Interviewer: The target is an RRM domain-containing protein from Tephritidae, possibly just one domain of it, and the binder is a 70-residue minibinder.

Target sequence: MNIYFKAETNPAGWVADQQHQSLIQYRRSPFEFPSTQYESYQENGTKYLKSLKPISDALQDELNACTGEIFLSGIPPEIPAESIAEIAALIGEIYILRYKVTFSGNSRGFAYLQFINPTLMQLAIIRLPALFRQHSLPMIRVRQSRNSSKLLLKKTYCISPQNVYEMLRNLIAFDKLVGREIFPGYFEYQIIFKCNEEAVHARRDLLRTISKFGKNAIVVWDTSSEETNYTKDFVRCENKVKVETEYPTLLVPRGSQYSEPKTAEIGFLEF

Starting binder: NAEIIAEFERQFNVVLQAVIDEMNAEFRARHGGGASLSQIDAFEQELFKTLDDLVDDAAPELKPLLRAAQ

Co-folded model of the target and the binder:
């Protein structure tokens, strides 16, 4: 039995009759992806195709933070990860494909893709839809991923920055906390993690207890990109909280001059 | 035991569908069919992330059953 969802908000491309899918052998692409340059493995609900190419520590930190990540959806369940990777490689050299699979290894209809050069994301968003159409995959949608290694905590009315820090420190493990005063007495908080996985776990814990930060408190992904100028001012708190962790590399754009936000200097917030 | 795995997947798909239906209903109530393309994109990616989290939370419990069925 096939379960289908609404096209606009329905992940129908990945939800299929699992009984039939679990009995079908994984079929390799007619053009096998070059496995000598890539590591292939599955962990839980994700099949990974990851480049073995050495890269600098700075670039590695950017990629760990999901810089230039592309979201692919509408992938038909029968299409193997290697076929997607082959088509995407026409844009540029792939760093990682995170291909979402069922427990039996069939496509769940979505994936996340990063190129070794993260700036290729914008080109890929423009060009990949046509490349997929040329390979008889017109249903695949290509968007900028909203994943990041940063969260924004908002609407923490009547709670001081020091109390927010203390509450967060007791609840989640984060790398850096940056407070920004939006108007007198009201702050919004950027919570920075070393990688997306840490941010995902922290977000889960934070959502379970979000009401402790105020009845209207919300947490959202901070998905600022290189093309979206981050122009919000950060205001240094009067009661500094020290931060003993280093900035993630994604705060220093590759090949660009580092720009300190007015209130984003982590060394001015004492912990 | 292939039948045990198939029954677990069937039951798990019911849970996934219930989450999808609930999130779709909340989105429709919030926007009344007037959502922007940016709002639809954000919702779609949050939905997929939520479903992905459910799969990842269930996968360690299922691994022993999958290995036994092989």
């Amino acid at each position: 039995m096939n379960i289908y969802f609404k096209a606009e908000t329905n992940p129908a491309g990945w939800v299929a009759d699992q009984q039939h899918q679990s009995l079908i052998q994984y079929r390799r692409s007619p053009f096998e992806f070059p496995s000598t340059q890539y590591e292939s493995y599955q962990e839980n609900g994700t099949k990974y195709l990851k480049s073995l190419k050495p890269i600098s520590d700075a670039l590695q930190d950017e990629l760990n933070a999901c810089t230039g990540e592309i979201f692919l959806s509408g992938i038909p369940p029968e299409i193997p990860a290697e076929s997607i990777a082959e088509i995407a490689a026409l844009i540029g050299e792939i760093y990682i494909l995170r291909y979402k699979v069922t427990f039996s290894g069939n496509s769940r209809g979505f994936a996340y893709l990063q190129f070794i050069n993260p700036t290729l994301m914008q080109l890929a968003i423009i060009r990949l839809p046509a490349l997929f159409r040329q390979h008889s995959l017109p249903m695949i949608r290509v968007r900028q991923s909203r994943n990041s290694s940063k969260l924004l905590l908002k609407k923490t009315y009547c709670i001081s920055p020091q109390n927010v820090y203390e509450m967060l420190r007791n609840l989640i493990a984060f790398d850096k906390l940056v407070g920004r005063e939006i108007f007198p007495g009201y702050f919004e908080y950027q919570i920075i993690f070393k990688c997306n996985e840490e941010a995902v776990h922290a977000r889960r814990d934070l959502l379970r207890t979000i009401s402790k930060f105020g009845k209207n408190a919300i947490v959202v992904w901070d998905t600022s990109s290189e093309e979206t100028n981050y122009t919000k001012d950060f205001v240094r708190c009067e009661n500094k909280v020290k931060v003993e962790t280093e900035y993630p590399t994604l705060l220093v754009p590759r090949g660009s001059q580092y720009s300190e936000p007015k209130t984003a200097e982590i060394g001015f917030l004492e912990f | 035991n292939a039948e045990i795995i198939a029954e677990f997947e069937r039951q798990f798909n019911v849970v996934l569908q219930a989450v999808i239906d609930e999130m779709n209903a909340e989105f429709r109530a919030r926007h009344g069919g007037g959502a922007s393309l940016s709002q639809i994109d954000a919702f779609e990616q949050e939905l997929f992330k939520t479903l992905d989290d459910l799969v990842d939370d269930a996968a360690p419990e299922l691994k022993p059953l999958l290995r036994a069925a092989q």

How does the binder sit?

Designer: Its second helix lies across the target's strands at Phe71 and Phe110, with acidic side chains reaching target Arg141, Arg146, Arg203 and Arg204. Both helices meet Phe103 on a target loop. Every structure and effect here is a structural model's prediction, plausible but not verified by experiment.

Interviewer: Which way does binding go with the binder replacements F48L and A59L?

Designer: It is predicted to deteriorate. Binder Phe48 rests against target Trp14, Phe71, Ser73 and Phe110, while leucine reaches only the phenylalanines. Binder Leu59 keeps target Asn44 but loses Phe103. Either loss of packing could be responsible.

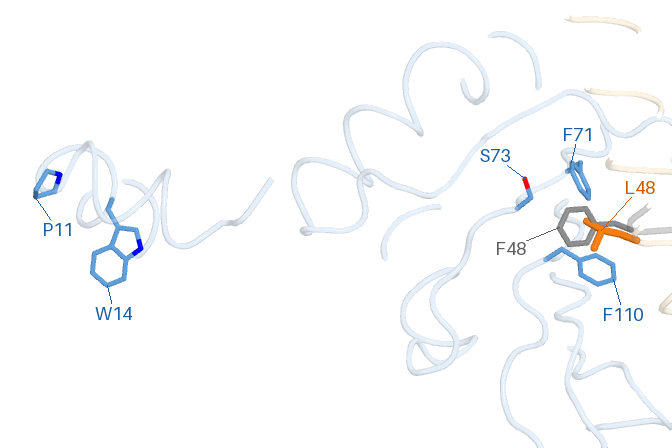
F48L beside target Trp14, Phe71, Ser73 and Phe110, with the old side chain gray, the new one orange and target residues blue. Throughout, dashed lines are the polar contacts of just the one model drawn; the text counts only contacts that most of the models share.

Interviewer: What is the net effect of K49R with K63Q?

Designer: A predicted gain, so this mutant becomes the baseline. On the second helix, Arg49 keeps lysine's hydrogen bond to target Asn147 and adds packing against Trp221, as suits arginine's broad, flat end. Gln63 gives up a faint touch on target Asn44, and binder Phe48 leaves target Trp14. The new packing may explain the gain, but neither replacement is tested alone.

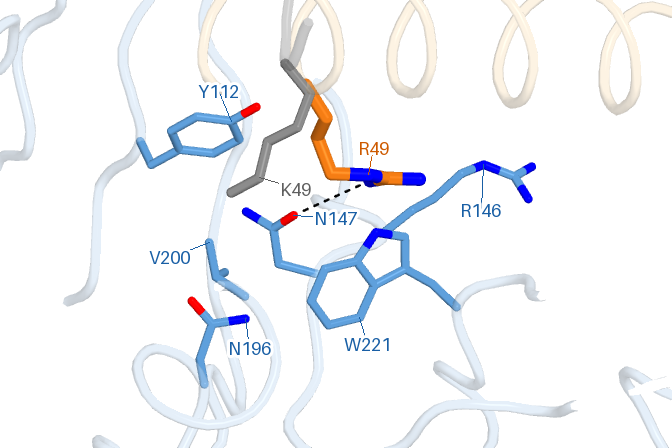
K49R near target Asn147 and Trp221.

Interviewer: Should I expect D41E with F48L to leave binding intact?

Designer: No, expect a large change for the worse. The mutant has no reliable pose. In the baseline, binder Asp41 forms salt bridges with target Arg143 and Arg146. Glutamate keeps the charge but may put it in the wrong place, while leucine removes the ring lying against target Phe71 and Phe110. I can't separate their effects.

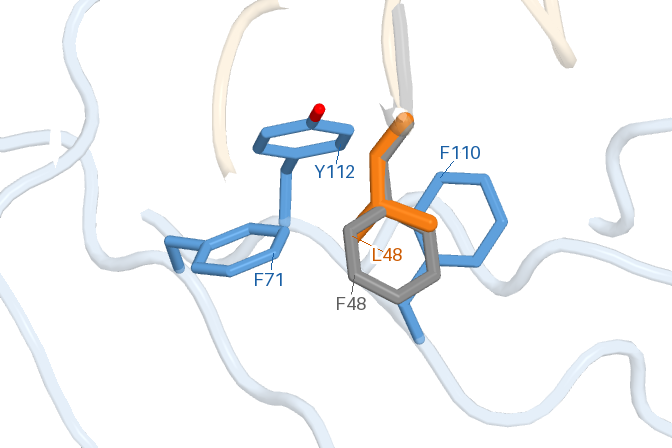
F48L near target Phe71, Phe110 and Tyr112, with the mutant laid onto the baseline's pose.

Interviewer: Where does affinity move with I5L?

Designer: Predicted affinity stays about where it is. The pose shifts, but neither side chain at this first-helix position holds a steady target contact. The baseline keeps Ile5.

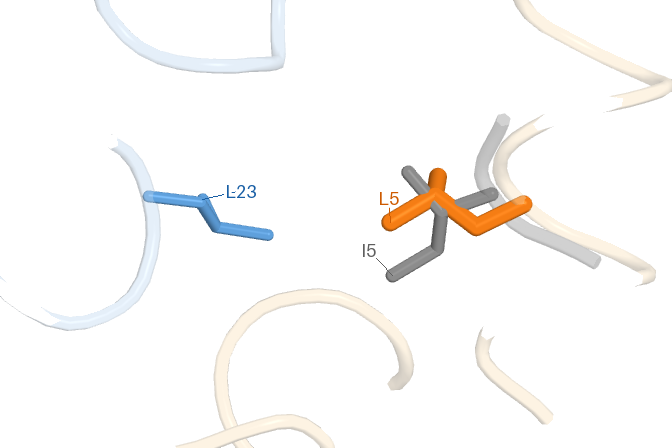
I5L near target Leu23, with the old binder laid onto the new pose.

Interviewer: How does binding respond to E9T and V55Q?

Designer: It deteriorates in the model. Binder Glu9 lies against target Phe103 and hydrogen-bonds to the side chain and backbone of Ser104; the shorter threonine only grazes Phe103. Binder Gln55 retains valine's packing and adds hydrogen bonds to target Arg108 and the Val101 backbone. Those may not make up for the lost grip on the loop.

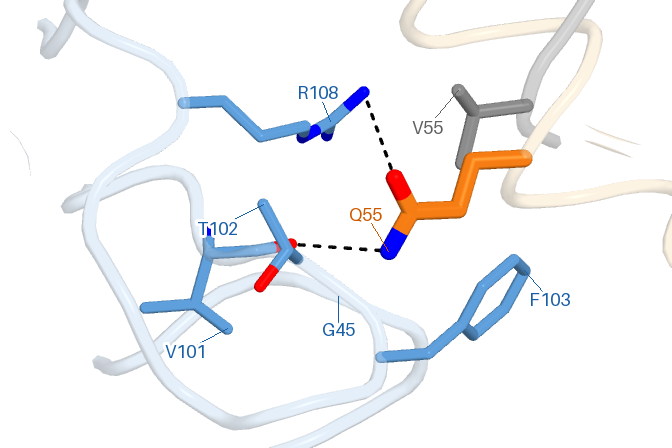
V55Q among target Val101, Phe103 and Arg108.

Interviewer: What do D41Y and A59N do on balance?

Designer: They bring a large predicted loss. Binder Tyr41 still leans on target Arg143, but being neutral it cannot form aspartate's salt bridges. Binder Ser38 also loses its backbone hydrogen bond to target Arg146. Binder Asn59 gains a hydrogen bond to target Asn44, so I suspect the missing charge, though the replacements come together.

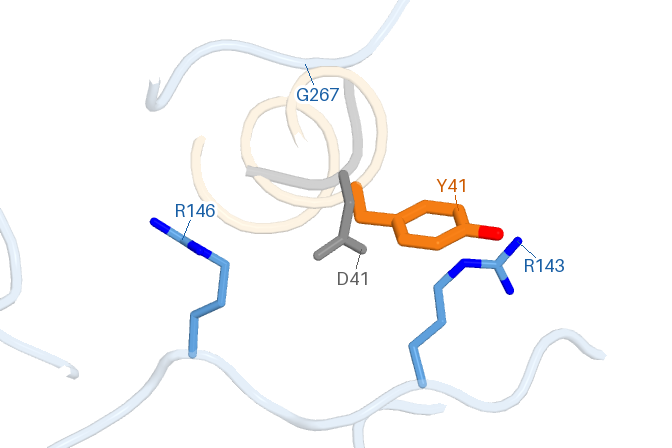
D41Y beside target Arg143 and Arg146.

Interviewer: Do F48I and Q63R change binding?

Designer: Yes, the prediction is much worse. Binder Ile48 still meets target Phe71 and Phe110 and adds Phe5, while binder Arg63 hydrogen-bonds to target Asn44. Binder Glu9, however, loses its bond to the target's Ser104 backbone. The contacts hardly explain so large a drop; perhaps a branched side chain fits this aromatic surface less well than a ring.

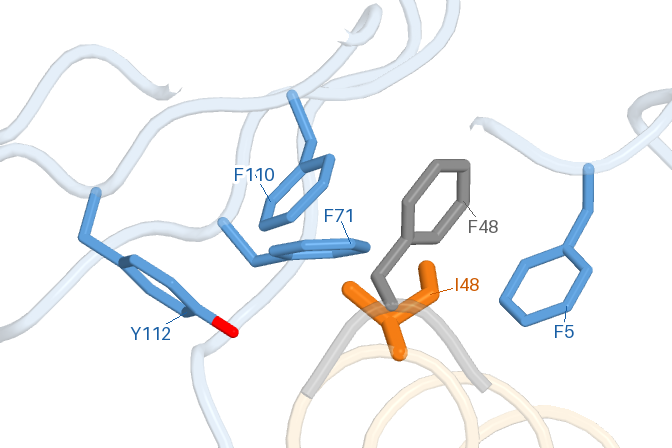
F48I near target Phe5, Phe71 and Phe110.

Interviewer: Which direction does affinity take with F8D?

Designer: Sharply downward in the prediction, with no dependable pose. Phe8, on the binder's first helix, packs against target Phe103. Aspartate puts a small, charged group in place of that ring, probably spoiling a hydrophobic patch and perhaps the binder's own packing.

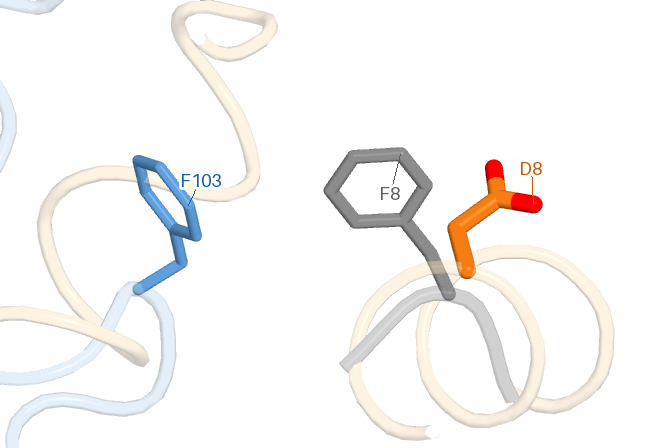
F8D near target Phe103, with the mutant laid onto the baseline's pose.

Interviewer: Is there any shift in binding with V55Y?

Designer: Essentially none is predicted. Tyrosine keeps valine's contacts with target Phe103 and Arg108 and also reaches Thr102. There seems to be room for a ring here but little reward, so Val55 stays.

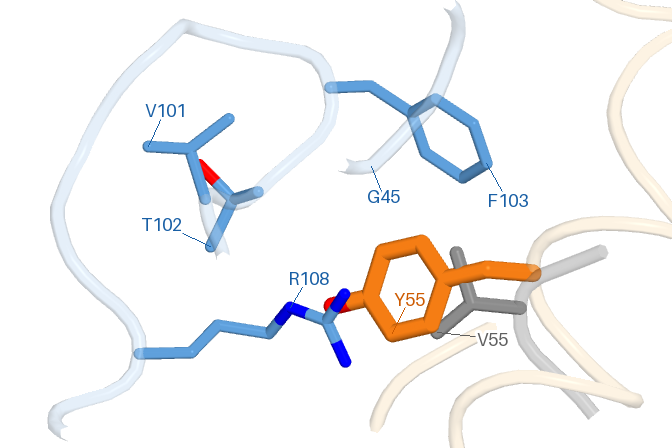
V55Y beside target Thr102, Phe103 and Arg108.

Interviewer: What is the net result of E9D with E44R?

Designer: A large computed loss, and the model cannot place the binder with confidence. Binder Glu44 pairs with target Arg141 and Arg143, so arginine there would probably be repelled. Asp9 also shortens the side chain that holds target Ser104. The charge reversal is the likelier cause, but it isn't isolated.

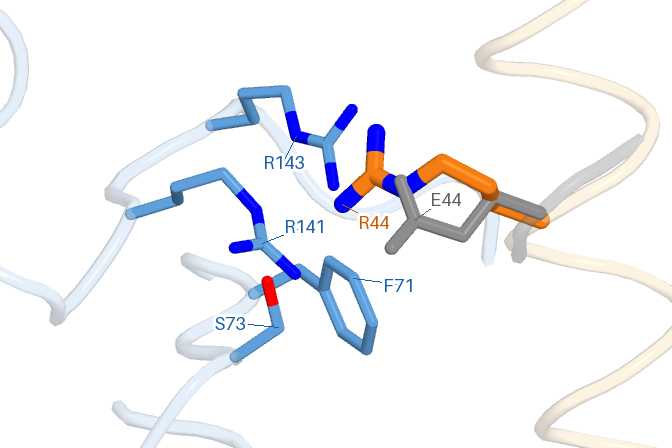
E44R near target Phe71, Arg141 and Arg143, with the mutant laid onto the baseline's pose.

Interviewer: Does P64R leave binding as it is?

Designer: It changes it for the better in the model, and joins the baseline. Neither residue steadily touches the target, so the effect looks indirect; removing proline may let the second helix settle differently. Binder Ile5 now packs against target Phe103 and Ser104, and Glu9 against target Thr102. In exchange, binder Asp52 and Val55 let go of target Arg108, and Glu9 loses its bond to the Ser104 backbone.

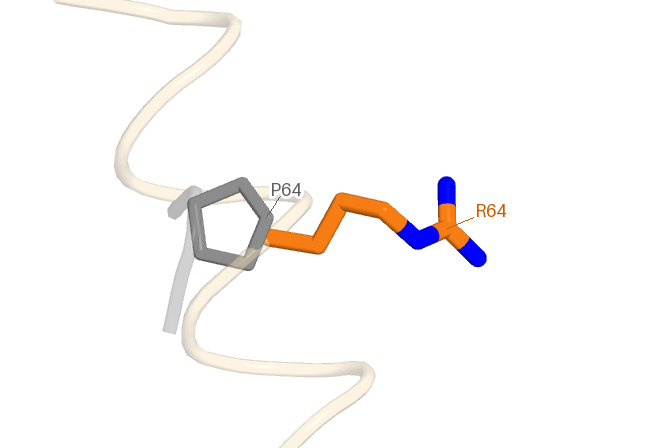
P64R, with the old binder laid onto the new pose and no target residue close enough to draw.

Interviewer: Where does F8V take affinity?

Designer: Downward, by prediction. Valine is hydrophobic but apparently too short to reach target Phe103. The packing just gained by binder Ile5 and Glu9 disappears, though Asp52 and Val55 return to target Arg108. Together with F8D, this suggests that size matters here as well as hydrophobicity.

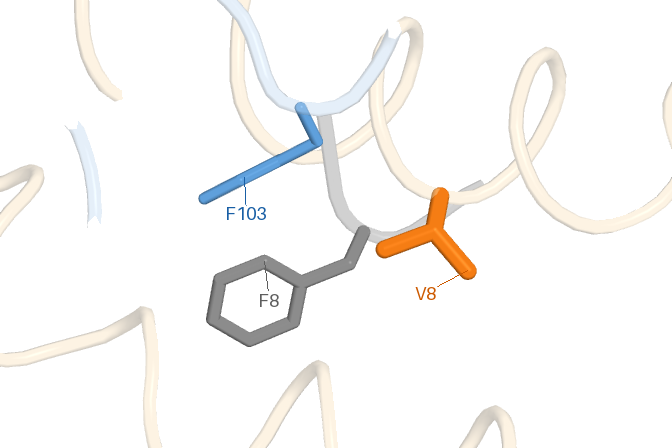
F8V beside target Phe103.

Interviewer: How does binding fare with E9R and R28N?

Designer: It is predicted to deteriorate badly, and the binder adopts a different pose. In this baseline, binder Glu9 packs against target Thr102 and Phe103, hydrogen-bonds to the Phe103 backbone and forms a salt bridge with Arg108. Arginine keeps none of that. Binder position 28 has no lasting contact either way, so the charge reversal is my main suspect.

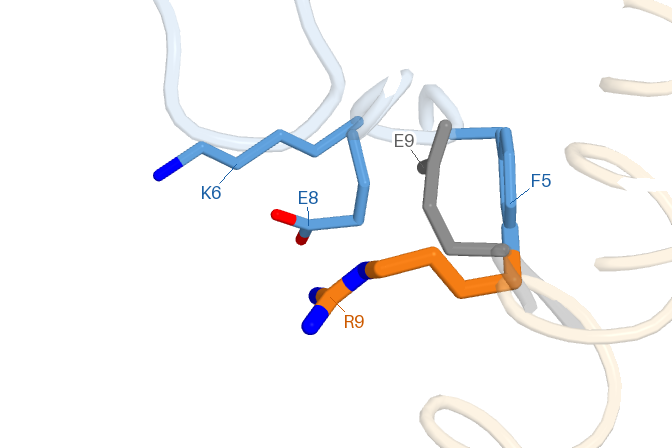
E9R near target Phe5, Lys6 and Glu8, with the old binder laid onto the new pose.

Interviewer: Is there a net effect from A29T?

Designer: None to speak of is predicted. Both alanine and threonine at this first-helix position stay clear of steady target contact, and the baseline keeps alanine.

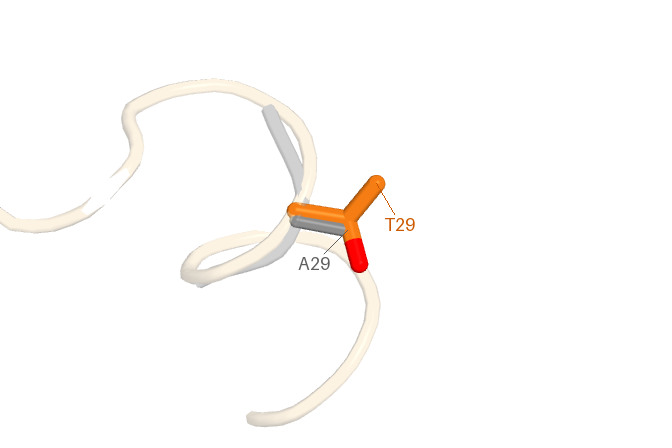
A29T, with the old binder laid onto the new pose and no target residue within drawing range.

Interviewer: Would L51V alter binding?

Designer: It should leave it roughly intact. Binder Leu51 touches target Arg108 and Phe110, and the smaller valine keeps only Phe110. Binder Glu44 gains packing on target Phe71, while Asp41 loses its packing on target Arg143. These changes may offset each other, and Leu51 stays.

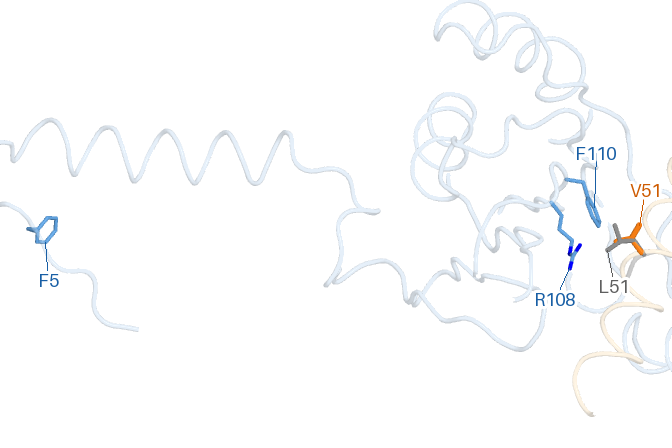
L51V near target Arg108 and Phe110.

Interviewer: Which way does affinity move with E9D and S38E?

Designer: Upward in the model, and both enter the baseline. Binder Asp9 gives up the salt bridge to target Arg108 but adds hydrogen bonds to the side chain and backbone of Ser104. Binder Glu38 replaces serine's hydrogen bonds to target Arg146 with a salt bridge. Binder Glu44 and Ala59 gain packing on target Phe71 and Phe103 respectively, although Asp41 and Glu44 lose their salt bridges to target Arg143. Either replacement could help. The result also points toward E44R as the trouble in the earlier pair, though the baseline has since changed.

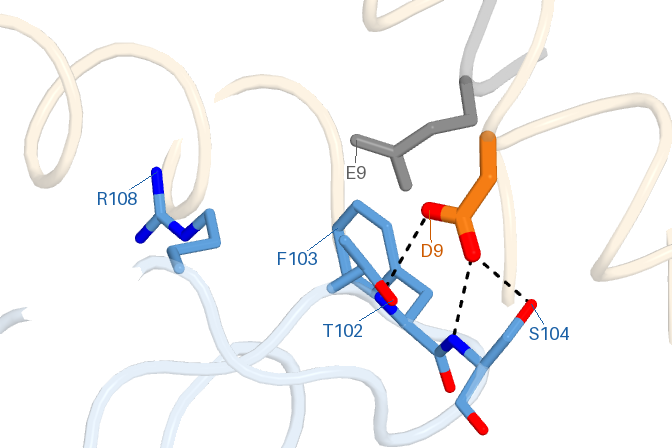
E9D among target Thr102, Phe103, Ser104 and Arg108.

Interviewer: What happens to binding with F8R and D41S?

Designer: A steep deterioration is predicted. Binder Arg8 fails to hold target Phe103. Binder Ser41 only brushes target Arg143 and has no salt bridge to Arg146, and Glu38 loses its own bridge there too. A new one from binder Asp53 to target Arg203 apparently can't compensate. Both ends of the interface suffer, so I can't divide the blame.

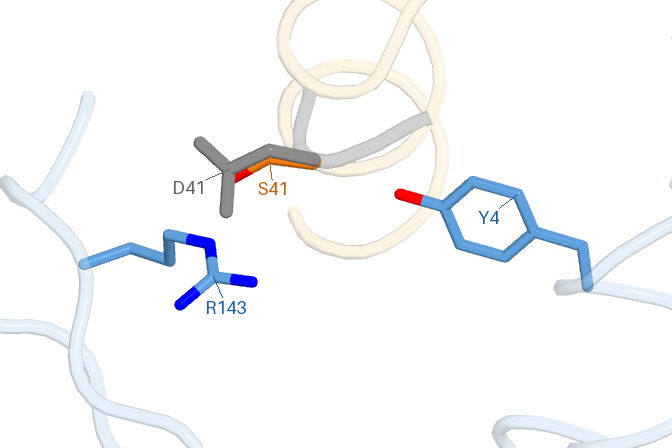
D41S near target Tyr4 and Arg143, with the old binder laid onto the new pose.

Interviewer: Which design is best overall?

Designer: The one carrying E9D, S38E, K49R, K63Q and P64R. It is predicted to bind far better than the start, with a confidently modelled interface.

Final binder: NAEIIAEFDRQFNVVLQAVIDEMNAEFRARHGGGASLEQIDAFEQELFRTLDDLVDDAAPELQRLLRAAQ

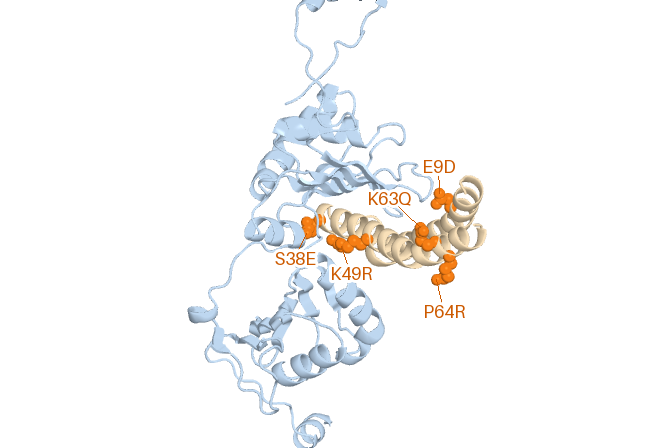
The whole final complex, with the target pale blue, the binder pale orange and side chains that differ from the start as orange spheres.

Interviewer: So what does this target want from a binder?

Designer: The predictions favor hydrophobic cover for target Phe103, with phenylalanine at binder position 8 supported by Ile5, Phe12, Val55, Ala59 and Leu62. Beside it, they favor an acidic side chain at binder position 9 that hydrogen-bonds to the loop around target Ser104.

Along the second helix, they favor Phe48 against target Phe71 and Phe110, and Arg49 against target Asn147 and Trp221, with Gln45 bonding to the target backbone at Gln144 and Arg146. Acidic side chains meet the target's basic ones: binder Glu38 and Asp41 at Arg146, Glu44 at Arg141, Glu46 at Arg203, Asp52 at Lys100 and Asp57 at Arg204. Away from the interface, arginine is preferred to proline at binder position 64, while positions 5, 29, 51 and 55 tolerate the single replacements tried.

The predictions argue most directly against replacing binder Phe8 with something small or charged. On the weaker evidence of paired replacements, they also argue against removing the Phe48 ring, replacing Asp41, or putting positive charge at binder positions 9 and 44.